The target is a CHC2 zinc finger domain-containing protein from Mucilaginibacter.

Target sequence: MTILAGVITANFYMSVTSSNLVNLAAKYMILKESRRSLRGQCPFHEDAGESLMISPDKNIFKCFGCGKEGGPAEFKFAIEQLNKA

Starting nanobody, numbered sequentially along the chain: EVQLVESGGGLVRAGGSLRLSCAASLRGVDFDDARMGWFRQDPGKEREFVAAIWLSDGSTSYPDSVKGRFTISKDNARNAVYLQMNNLKPEDTAVYYCAVNALDLTIGRFSRYWGQGTQVTVSS

Modelled complex:
């Protein structure tokens, strides 16, 4: 995480125009490839299986263990909730 | 036409075995990357995870309550899975549901689909 003068404006434009769920999720979990999707152990709950699925083409995820789902924004929100706990 | 069909439930004595089957025929879902599995439920309680298998590579997962006794396997040609249940206990009595977790290509979202359930009763 980097803090620089003027970074907020640049990061906002980069975030709006270049969000990629796979790159984001890879910072918080190990991703295994399948044919069209990725999967891994969910970072949002104690996941005994590989319950979190990602579609790169649709830029979406869903955890079938805890029910969290959405795109990059929803993933970021879920990560922020973990940090508050 | 046929979506999820479970079979193989029944009455068995404690210590016995049963083999459940589930065949999936869901239009527009990506079975190549699907996770299939089994849940079970007593009346008035939440469904409990029992077993899952990834159709892509055969990876499996189980809770501690069934590890070593239950084995899930797959037949990708039929989009089917099987649950071999050995050393059954009265606590295993429940309705067993097949589930599919997959990308639904028609709506572009991950979805879960359930079967109708099959009763397993283990008598002491």
């Amino acid at each position: 995480m980097t803090i620089l003068a003027g970074v907020i404006t640049a990061n906002f434009y980069m975030s709006v125009t270049s969000s990629n769920l796979v790159n984001l999720a890879a910072k918080y979990m190990i991703l295994k490839e399948s044919r069209r999707s990725l999967r891994g152990q969910c970072p949002f709950h104690e996941d005994a299986g590989e319950s979190l699925m990602i579609s790169p083409d649709k830029n979406i995820f869903k955890c079938f263990g805890c029910g969290k789902e959405g795109g990059p924004a929803e993933f970021k929100f879920a990560i922020e909730q973990l940090n508050k706990a | 036409e046929v979506q999820l069909v479970e079979s193989g439930g029944g009455l068995v004595r404690a210590g016995g075995s049963l083999r459940l089957s589930c065949a999936a025929s869901l239009r527009g879902v990506d079975f190549d990357d699907a996770r299939m599995g089994w849940f079970r439920q007593d009346p008035g309680k939440e469904r409990e995870f029992v077993a899952a298998i990834w159709l892509s590579d055969g990876s499996t997962s189980y809770p501690d309550s069934v590890k070593g006794r239950f084995t899930i396997s797959k037949d990708n040609a039929r989009n089917a899975v099987y649950l071999q249940m050995n050393n059954l206990k009265p606590e295993d009595t429940a309705v067993y549901y097949c589930a599919v977790n997959a990308l639904d290509l028609t709506i572009g979202r991950f979805s879960r689909y359930w079967g109708q359930g099959t009763q397993v009763t283990v008598s002491s």

All structures and effects on binding described here are computed predictions, not measurements.

## Variant 1: S61D

The binder's S61, in CDR2, only grazes target loop residues A48 and G49. Changing it to aspartate is predicted to weaken binding, so the starting design remains the baseline. The variant cannot be placed reliably on the target, and the serine's faint contacts do not explain the loss.

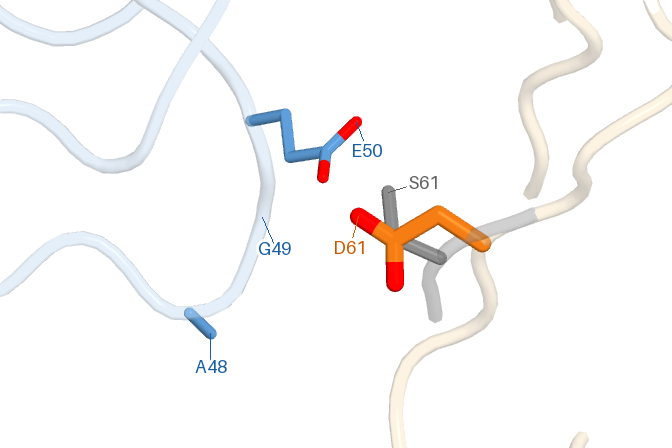
S61D beside target A48, G49 and E50, with the old side chain gray, the new one orange and target residues blue. Each close-up shows one of several predicted models, with close polar atoms joined by dashes; some don't hold up in repeat predictions, and the text doesn't count them.

## Variant 2: D57W

D57, also in the binder's CDR2, forms a salt bridge with target R39. Tryptophan here is predicted to be very damaging, and no dependable binding geometry emerges. Losing the charge and adding a bulky ring probably both contribute.

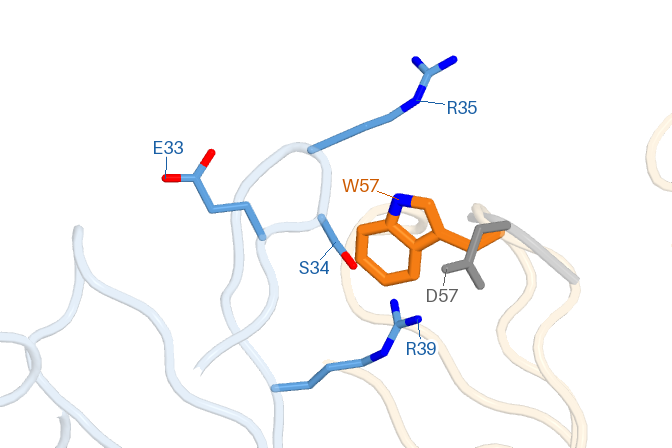
D57W overlaid on the baseline pose, near target E33, S34, R35 and R39.

## Variant 3: S56N

Next door, binder S56 hydrogen bonds to target S34 and R39. With asparagine, the design is much less likely to bind, by the model. Its placement is uncertain, but the larger amide may not fit where the short hydroxyl makes its bonds.

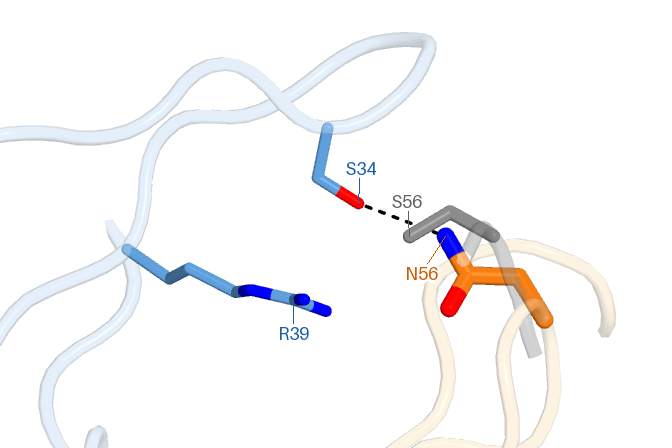
S56N with target S34 and R39.

## Variant 4: G108K

This change puts lysine at the binder's G108, a CDR3 residue that brushes target K58 and I60. It is predicted to destabilize the complex severely, leaving no clear docking arrangement. Repulsion from K58 is one plausible cause; another is that the loop needs glycine's flexibility.

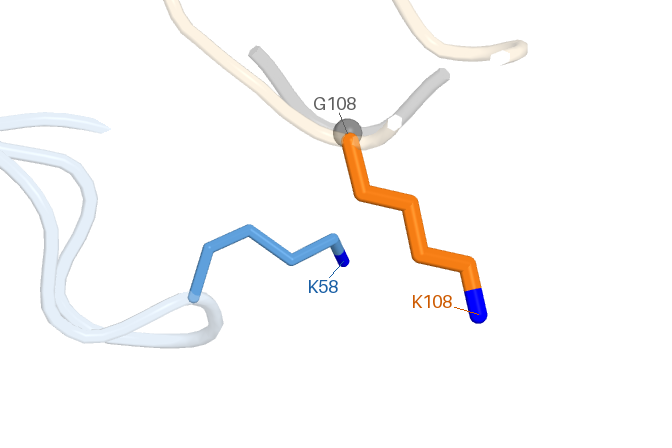
G108K next to target K58.

## Variant 5: D33T and F110D

The binder's D33, in CDR1, rests against target S34 and R35 and hydrogen bonds to the backbone of R35 and R36. Its F110, in CDR3, lies across target M53 to S55, I60 to K62, and F64. With threonine and aspartate in their respective places, the variant is expected to be a far weaker binder. The model settles on no pose. A carboxylate on that largely nonpolar patch looks costly, though the two effects cannot be separated.

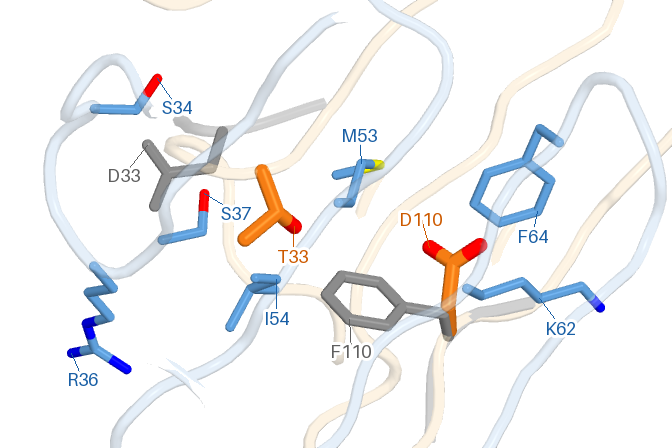
D33T and F110D superimposed on the baseline pose, with target residues including S34, R36, M53 and K62.

## Variant 6: W54Y

In CDR2, binder W54 leans on target strand residues R39 and M53. Tyrosine in its place is predicted to be damaging. The resulting complex is too uncertain to interpret, but an aromatic ring alone does not seem to replace what tryptophan provides.

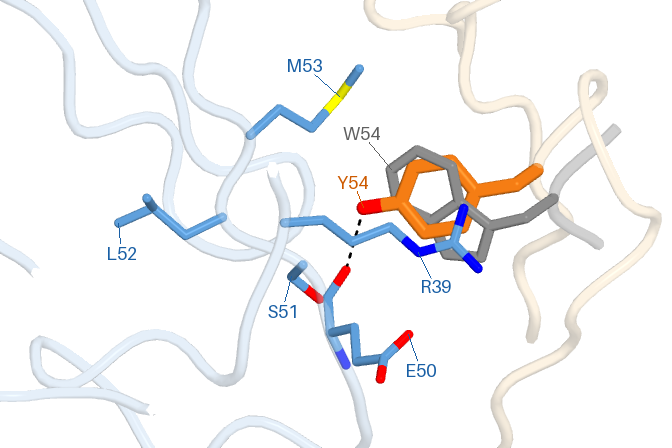
W54Y among target R39 and E50 to M53.

## Variant 7: S56E

Glutamate now replaces binder S56, the hydrogen-bond partner of target S34 and R39. The change is predicted to weaken binding sharply, and no trustworthy pose results. An acid could in principle pair with R39, so, as with asparagine, I suspect that size is the problem.

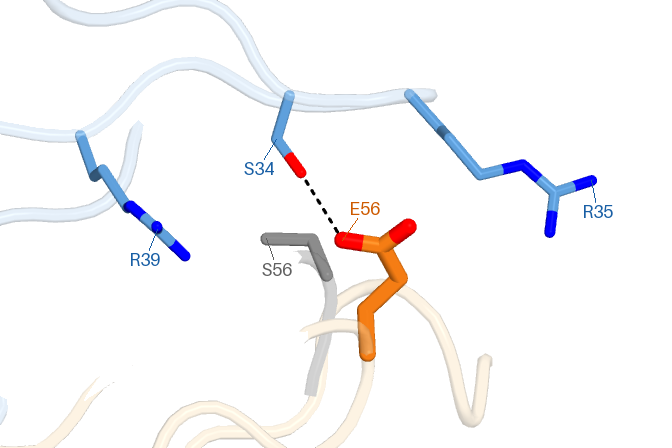
S56E alongside target S34, R35 and R39.

## Variant 8: W54Q and F110W

Binder W54, against target R39 and M53, becomes glutamine, while binder F110, spanning the strands around target M53 and I60, becomes tryptophan. Together the changes are predicted to be advantageous, and this variant becomes the baseline.

Q54 still touches target R39 and hydrogen bonds to S34. W110 keeps the strand contacts, trades target F64 for S37, and hydrogen bonds to the I60 backbone, while its own backbone bonds to K62. Elsewhere, binder L103 meets target S55 and K58, binder S56 loses its bond to target R39, and the binder's R35 comes close to that like-charged arginine. The indole's broader face and NH donor could explain the gain, but neither change is tested alone.

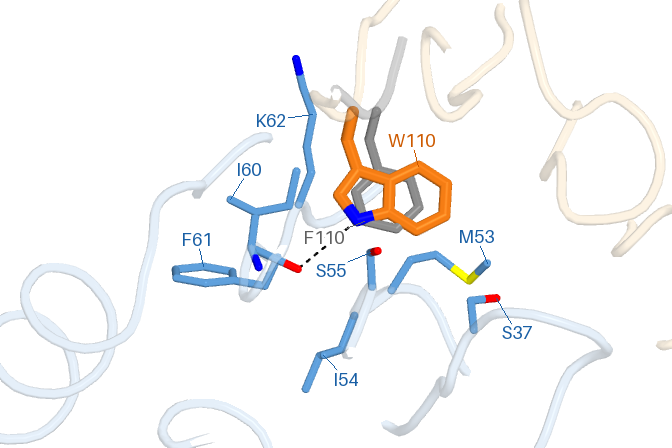
F110W against target S37, M53 to S55 and I60 to K62.

## Variant 9: W110S

The binder's new W110, covering target S37 and the neighboring strands, is changed to serine. This is predicted to destabilize the complex greatly. No reliable pose remains, presumably because serine is too small to cover that surface.

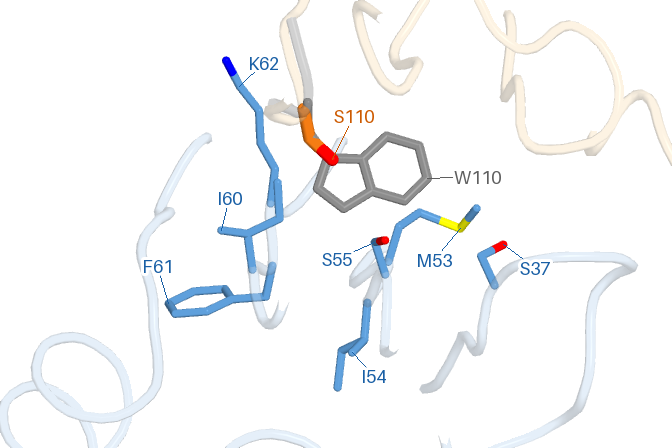
W110S laid onto the baseline pose, with target residues including M53, I60 and K62.

## Variant 10: N101Q

N101, in the binder's CDR3, touches target F64, and glutamine lengthens it by one methylene. The change is predicted to strengthen binding substantially and joins the baseline.

Q101 retains F64, reaches target M53 and K62, and hydrogen bonds to the K62 backbone. The extra length probably brings the amide within reach of the strand. Around it, binder framework residue F39 gains target G65, binder F49 shifts from target F64 to A48, and binder R112 bonds to the G65 backbone, although binder L103 leaves target S55.

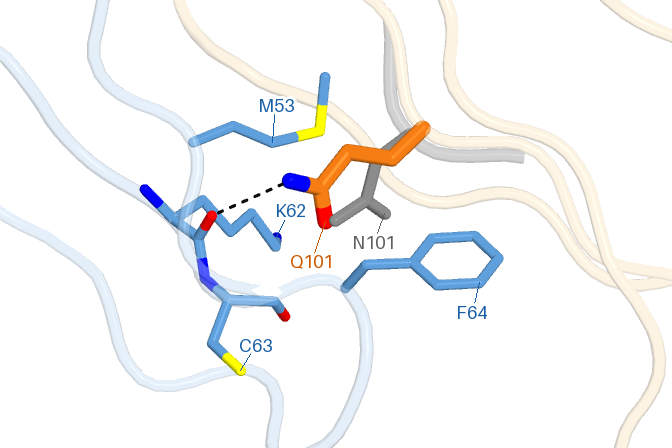
N101Q with target M53, K62, C63 and F64.

## Variant 11: S59A

In this baseline, the binder's CDR2 residue S59 hydrogen bonds to target R39. Alanine is predicted to be tolerated, with essentially no difference, and the baseline keeps serine. A59 hardly reaches R39, which suggests that the bond adds little, perhaps because binder D57 already engages that arginine.

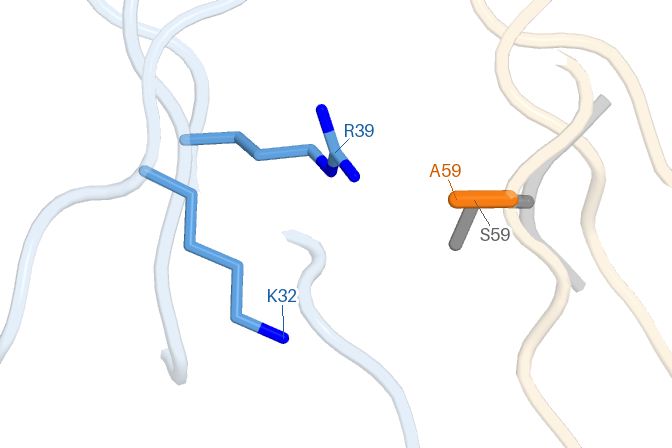
S59A near target K32 and R39.

## Variant 12: S61D

Aspartate is tried again at binder S61, which now lightly touches target A48, G49 and E50. Here it is predicted to stabilize the complex, and it is carried forward.

D61 sits against G49 and hydrogen bonds to the E50 backbone, apparently outweighing the nearby negative charge of E50 and a lost contact between binder D33 and target R36. The same change is unfavorable in the starting design, so the intervening changes may have positioned this residue to use the target loop.

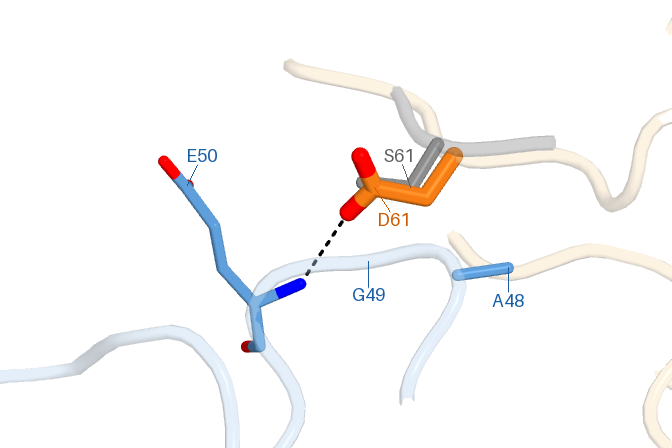
S61D with the target loop A48, G49 and E50.

## Variant 13: A52Y and W110S

Tyrosine replaces binder A52, a CDR2 residue against target F64, and serine replaces binder W110 on the target strands. The pair is expected to make a much weaker binder, with no well-defined pose. W110S alone causes a large predicted loss in an earlier baseline, so this says little about tyrosine at 52.

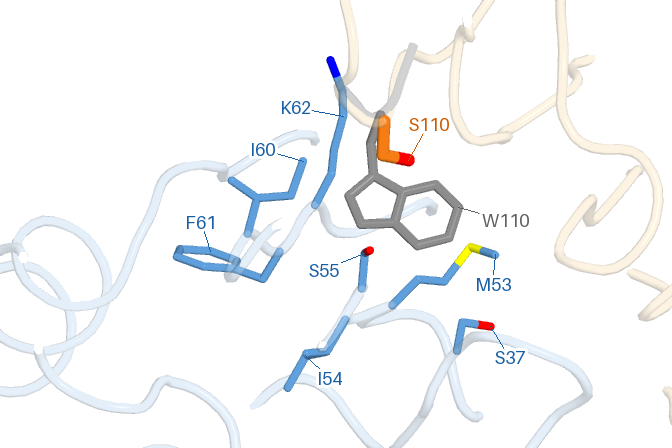
W110S in the double variant, overlaid on the baseline pose near target M53, I60 and K62.

## Variant 14: Q101W and W110N

Binder Q101, contacting target M53, K62 and F64, becomes tryptophan, and binder W110, which shares M53 and K62, becomes asparagine. By the model, this design is far less likely to bind. It has no convincing placement. A tryptophan at 101 seemingly cannot stand in for the one at 110, though its own effect is unresolved.

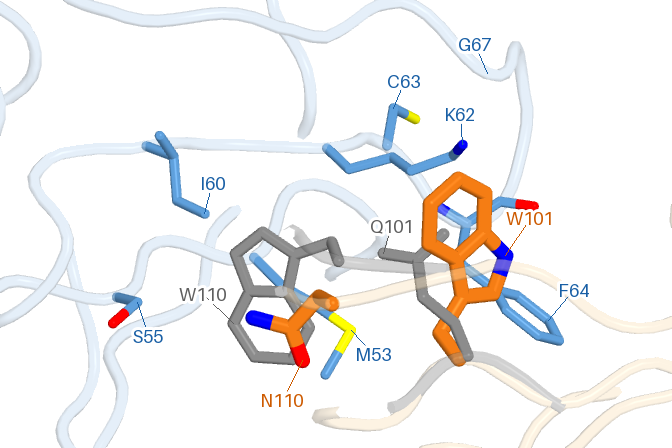
Q101W and W110N on the baseline pose, with target residues including M53, I60, K62 and F64.

## Variant 15: D57L

Leucine has a branched shape like binder D57 but lacks the charge that pairs with target R39. The swap is predicted to be highly damaging, and the docking becomes uncertain. As with tryptophan, a hydrophobic group probably suits this polar site poorly.

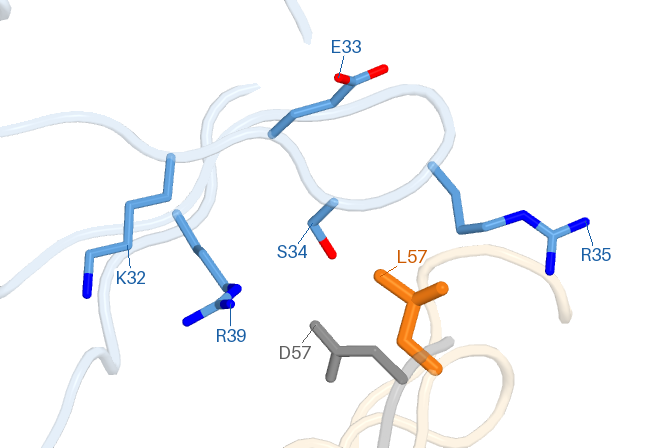
D57L superimposed on the baseline pose beside target K32 to R35 and R39.

## Variant 16: G37V

The binder's G37, at the end of CDR1, makes only glancing contact with target F64. Valine is predicted to weaken binding greatly. V37 has no consistent target contact, binder R35 and F39 both lose F64, and that arginine also loses target M53. Binder W110 picks up F64 and binder S59 bonds to target R39, evidently without compensating. Glycine probably leaves the room F64 needs to settle among its neighbors.

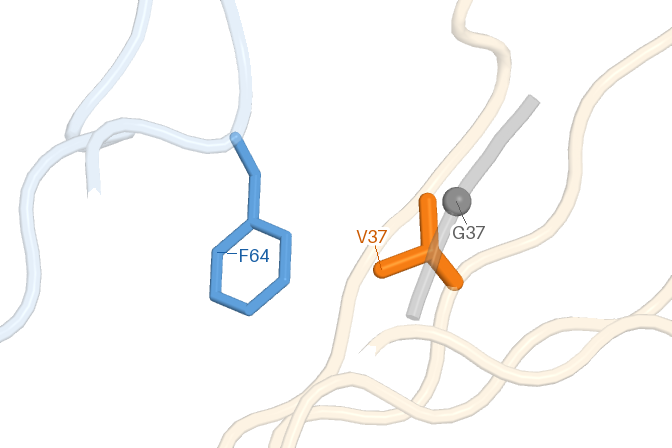
G37V beside target F64.

## Variant 17: D57G

Glycine removes the side chain of binder D57, the salt-bridge partner of target R39. The variant is expected to be a weaker binder. G57 makes no lasting contact, while binder D33 gains packing against target R36 and S37, and binder Q54 bonds to target S34. The penalty is milder than with leucine or tryptophan, suggesting that losing the charge is one cost and adding nonpolar bulk another.

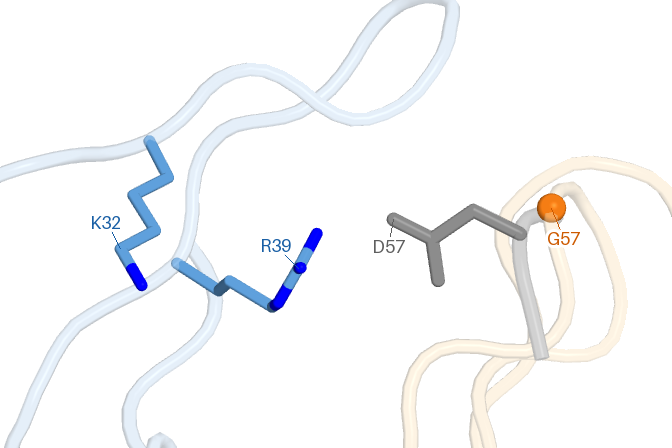
D57G with target K32 and R39.

## Variant 18: D33L and S56Q

Binder D33 hydrogen bonds to the target backbone from R35 to S37 and to the S37 side chain, while binder S56 bonds to target S34 and R35. Changing them to leucine and glutamine is predicted to destabilize the complex markedly.

L33 lies against target R36 and S37, and Q56 against target R35, with none of those hydrogen bonds. Binder D57 exchanges its salt bridge with target R39 for a bond to S34, and binder Q54 also loses R39. The polar network seems to unravel, though neither change can be singled out.

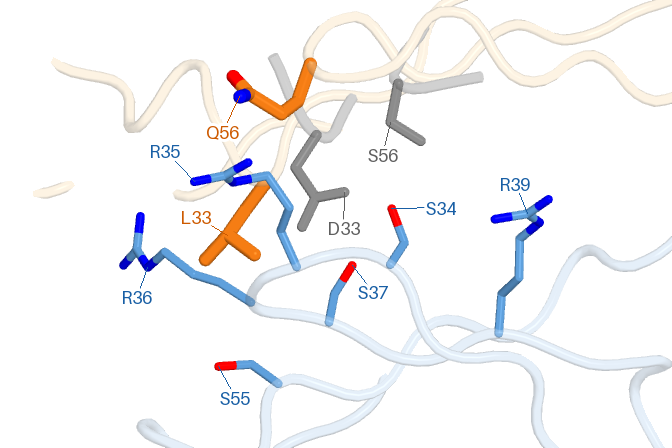
D33L and S56Q with target S34 to S37, R39 and S55.

## Variant 19: W110N

Binder W110 covers the target strands and here hydrogen bonds to the backbone of M53 and I60. Asparagine alone is predicted to be severely damaging, and the model finds no secure pose. An amide can donate hydrogen bonds too, so the missing ingredient is probably the broad aromatic surface.

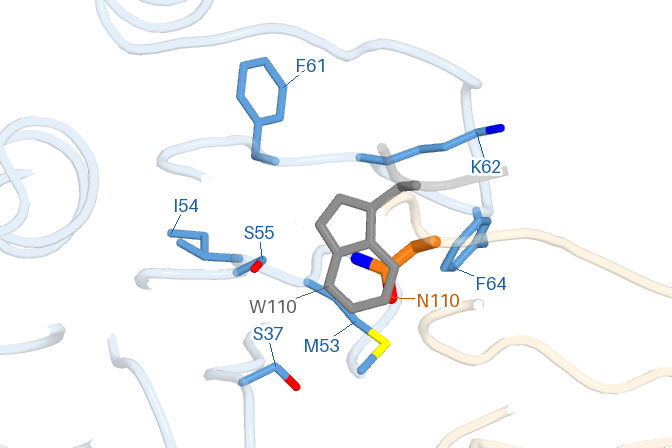
W110N with target residues including S37, M53, F61, K62 and F64.

## What the predictions favor

The best design is variant 12, carrying W54Q, S61D, N101Q and F110W. It is expected to be a much stronger binder than the starting nanobody, and its interface is modelled with confidence.

Final sequence: EVQLVESGGGLVRAGGSLRLSCAASLRGVDFDDARMGWFRQDPGKEREFVAAIQLSDGSTDYPDSVKGRFTISKDNARNAVYLQMNNLKPEDTAVYYCAVQALDLTIGRWSRYWGQGTQVTVSS

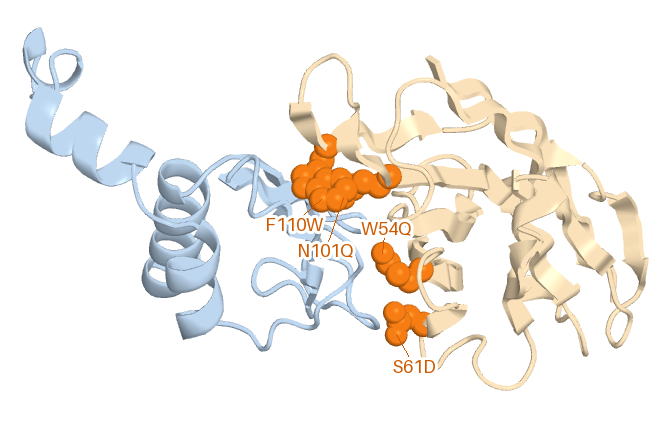
The whole final complex, with the target pale blue, the binder pale orange and the side chains that differ from the start as orange spheres.

On the target strands around M53, I60 and K62, the predictions favor a large aromatic at binder position 110 and glutamine at 101, combining packing with hydrogen bonds to the target backbone. Tryptophan at 110 is favored together with glutamine at 54. Target F64 appears to need space, left by binder G37, among binder R35, F39, A52, A99, Q101 and R112.

The target's basic stretch from S34 to R39 favors short polar and acidic partners: binder D57 for the salt bridge, a small serine at 56, and probably D33, which is only changed in pairs. Aspartate at binder 61 helps at the target's G49 and E50 loop in the improved background, though not in the starting one, while the hydroxyl of binder S59 looks dispensable.

The predictions argue against small polar residues at binder 110, larger side chains at 37 or 56, loss of the acid at 57, especially to a hydrophobic residue, and lysine at 108.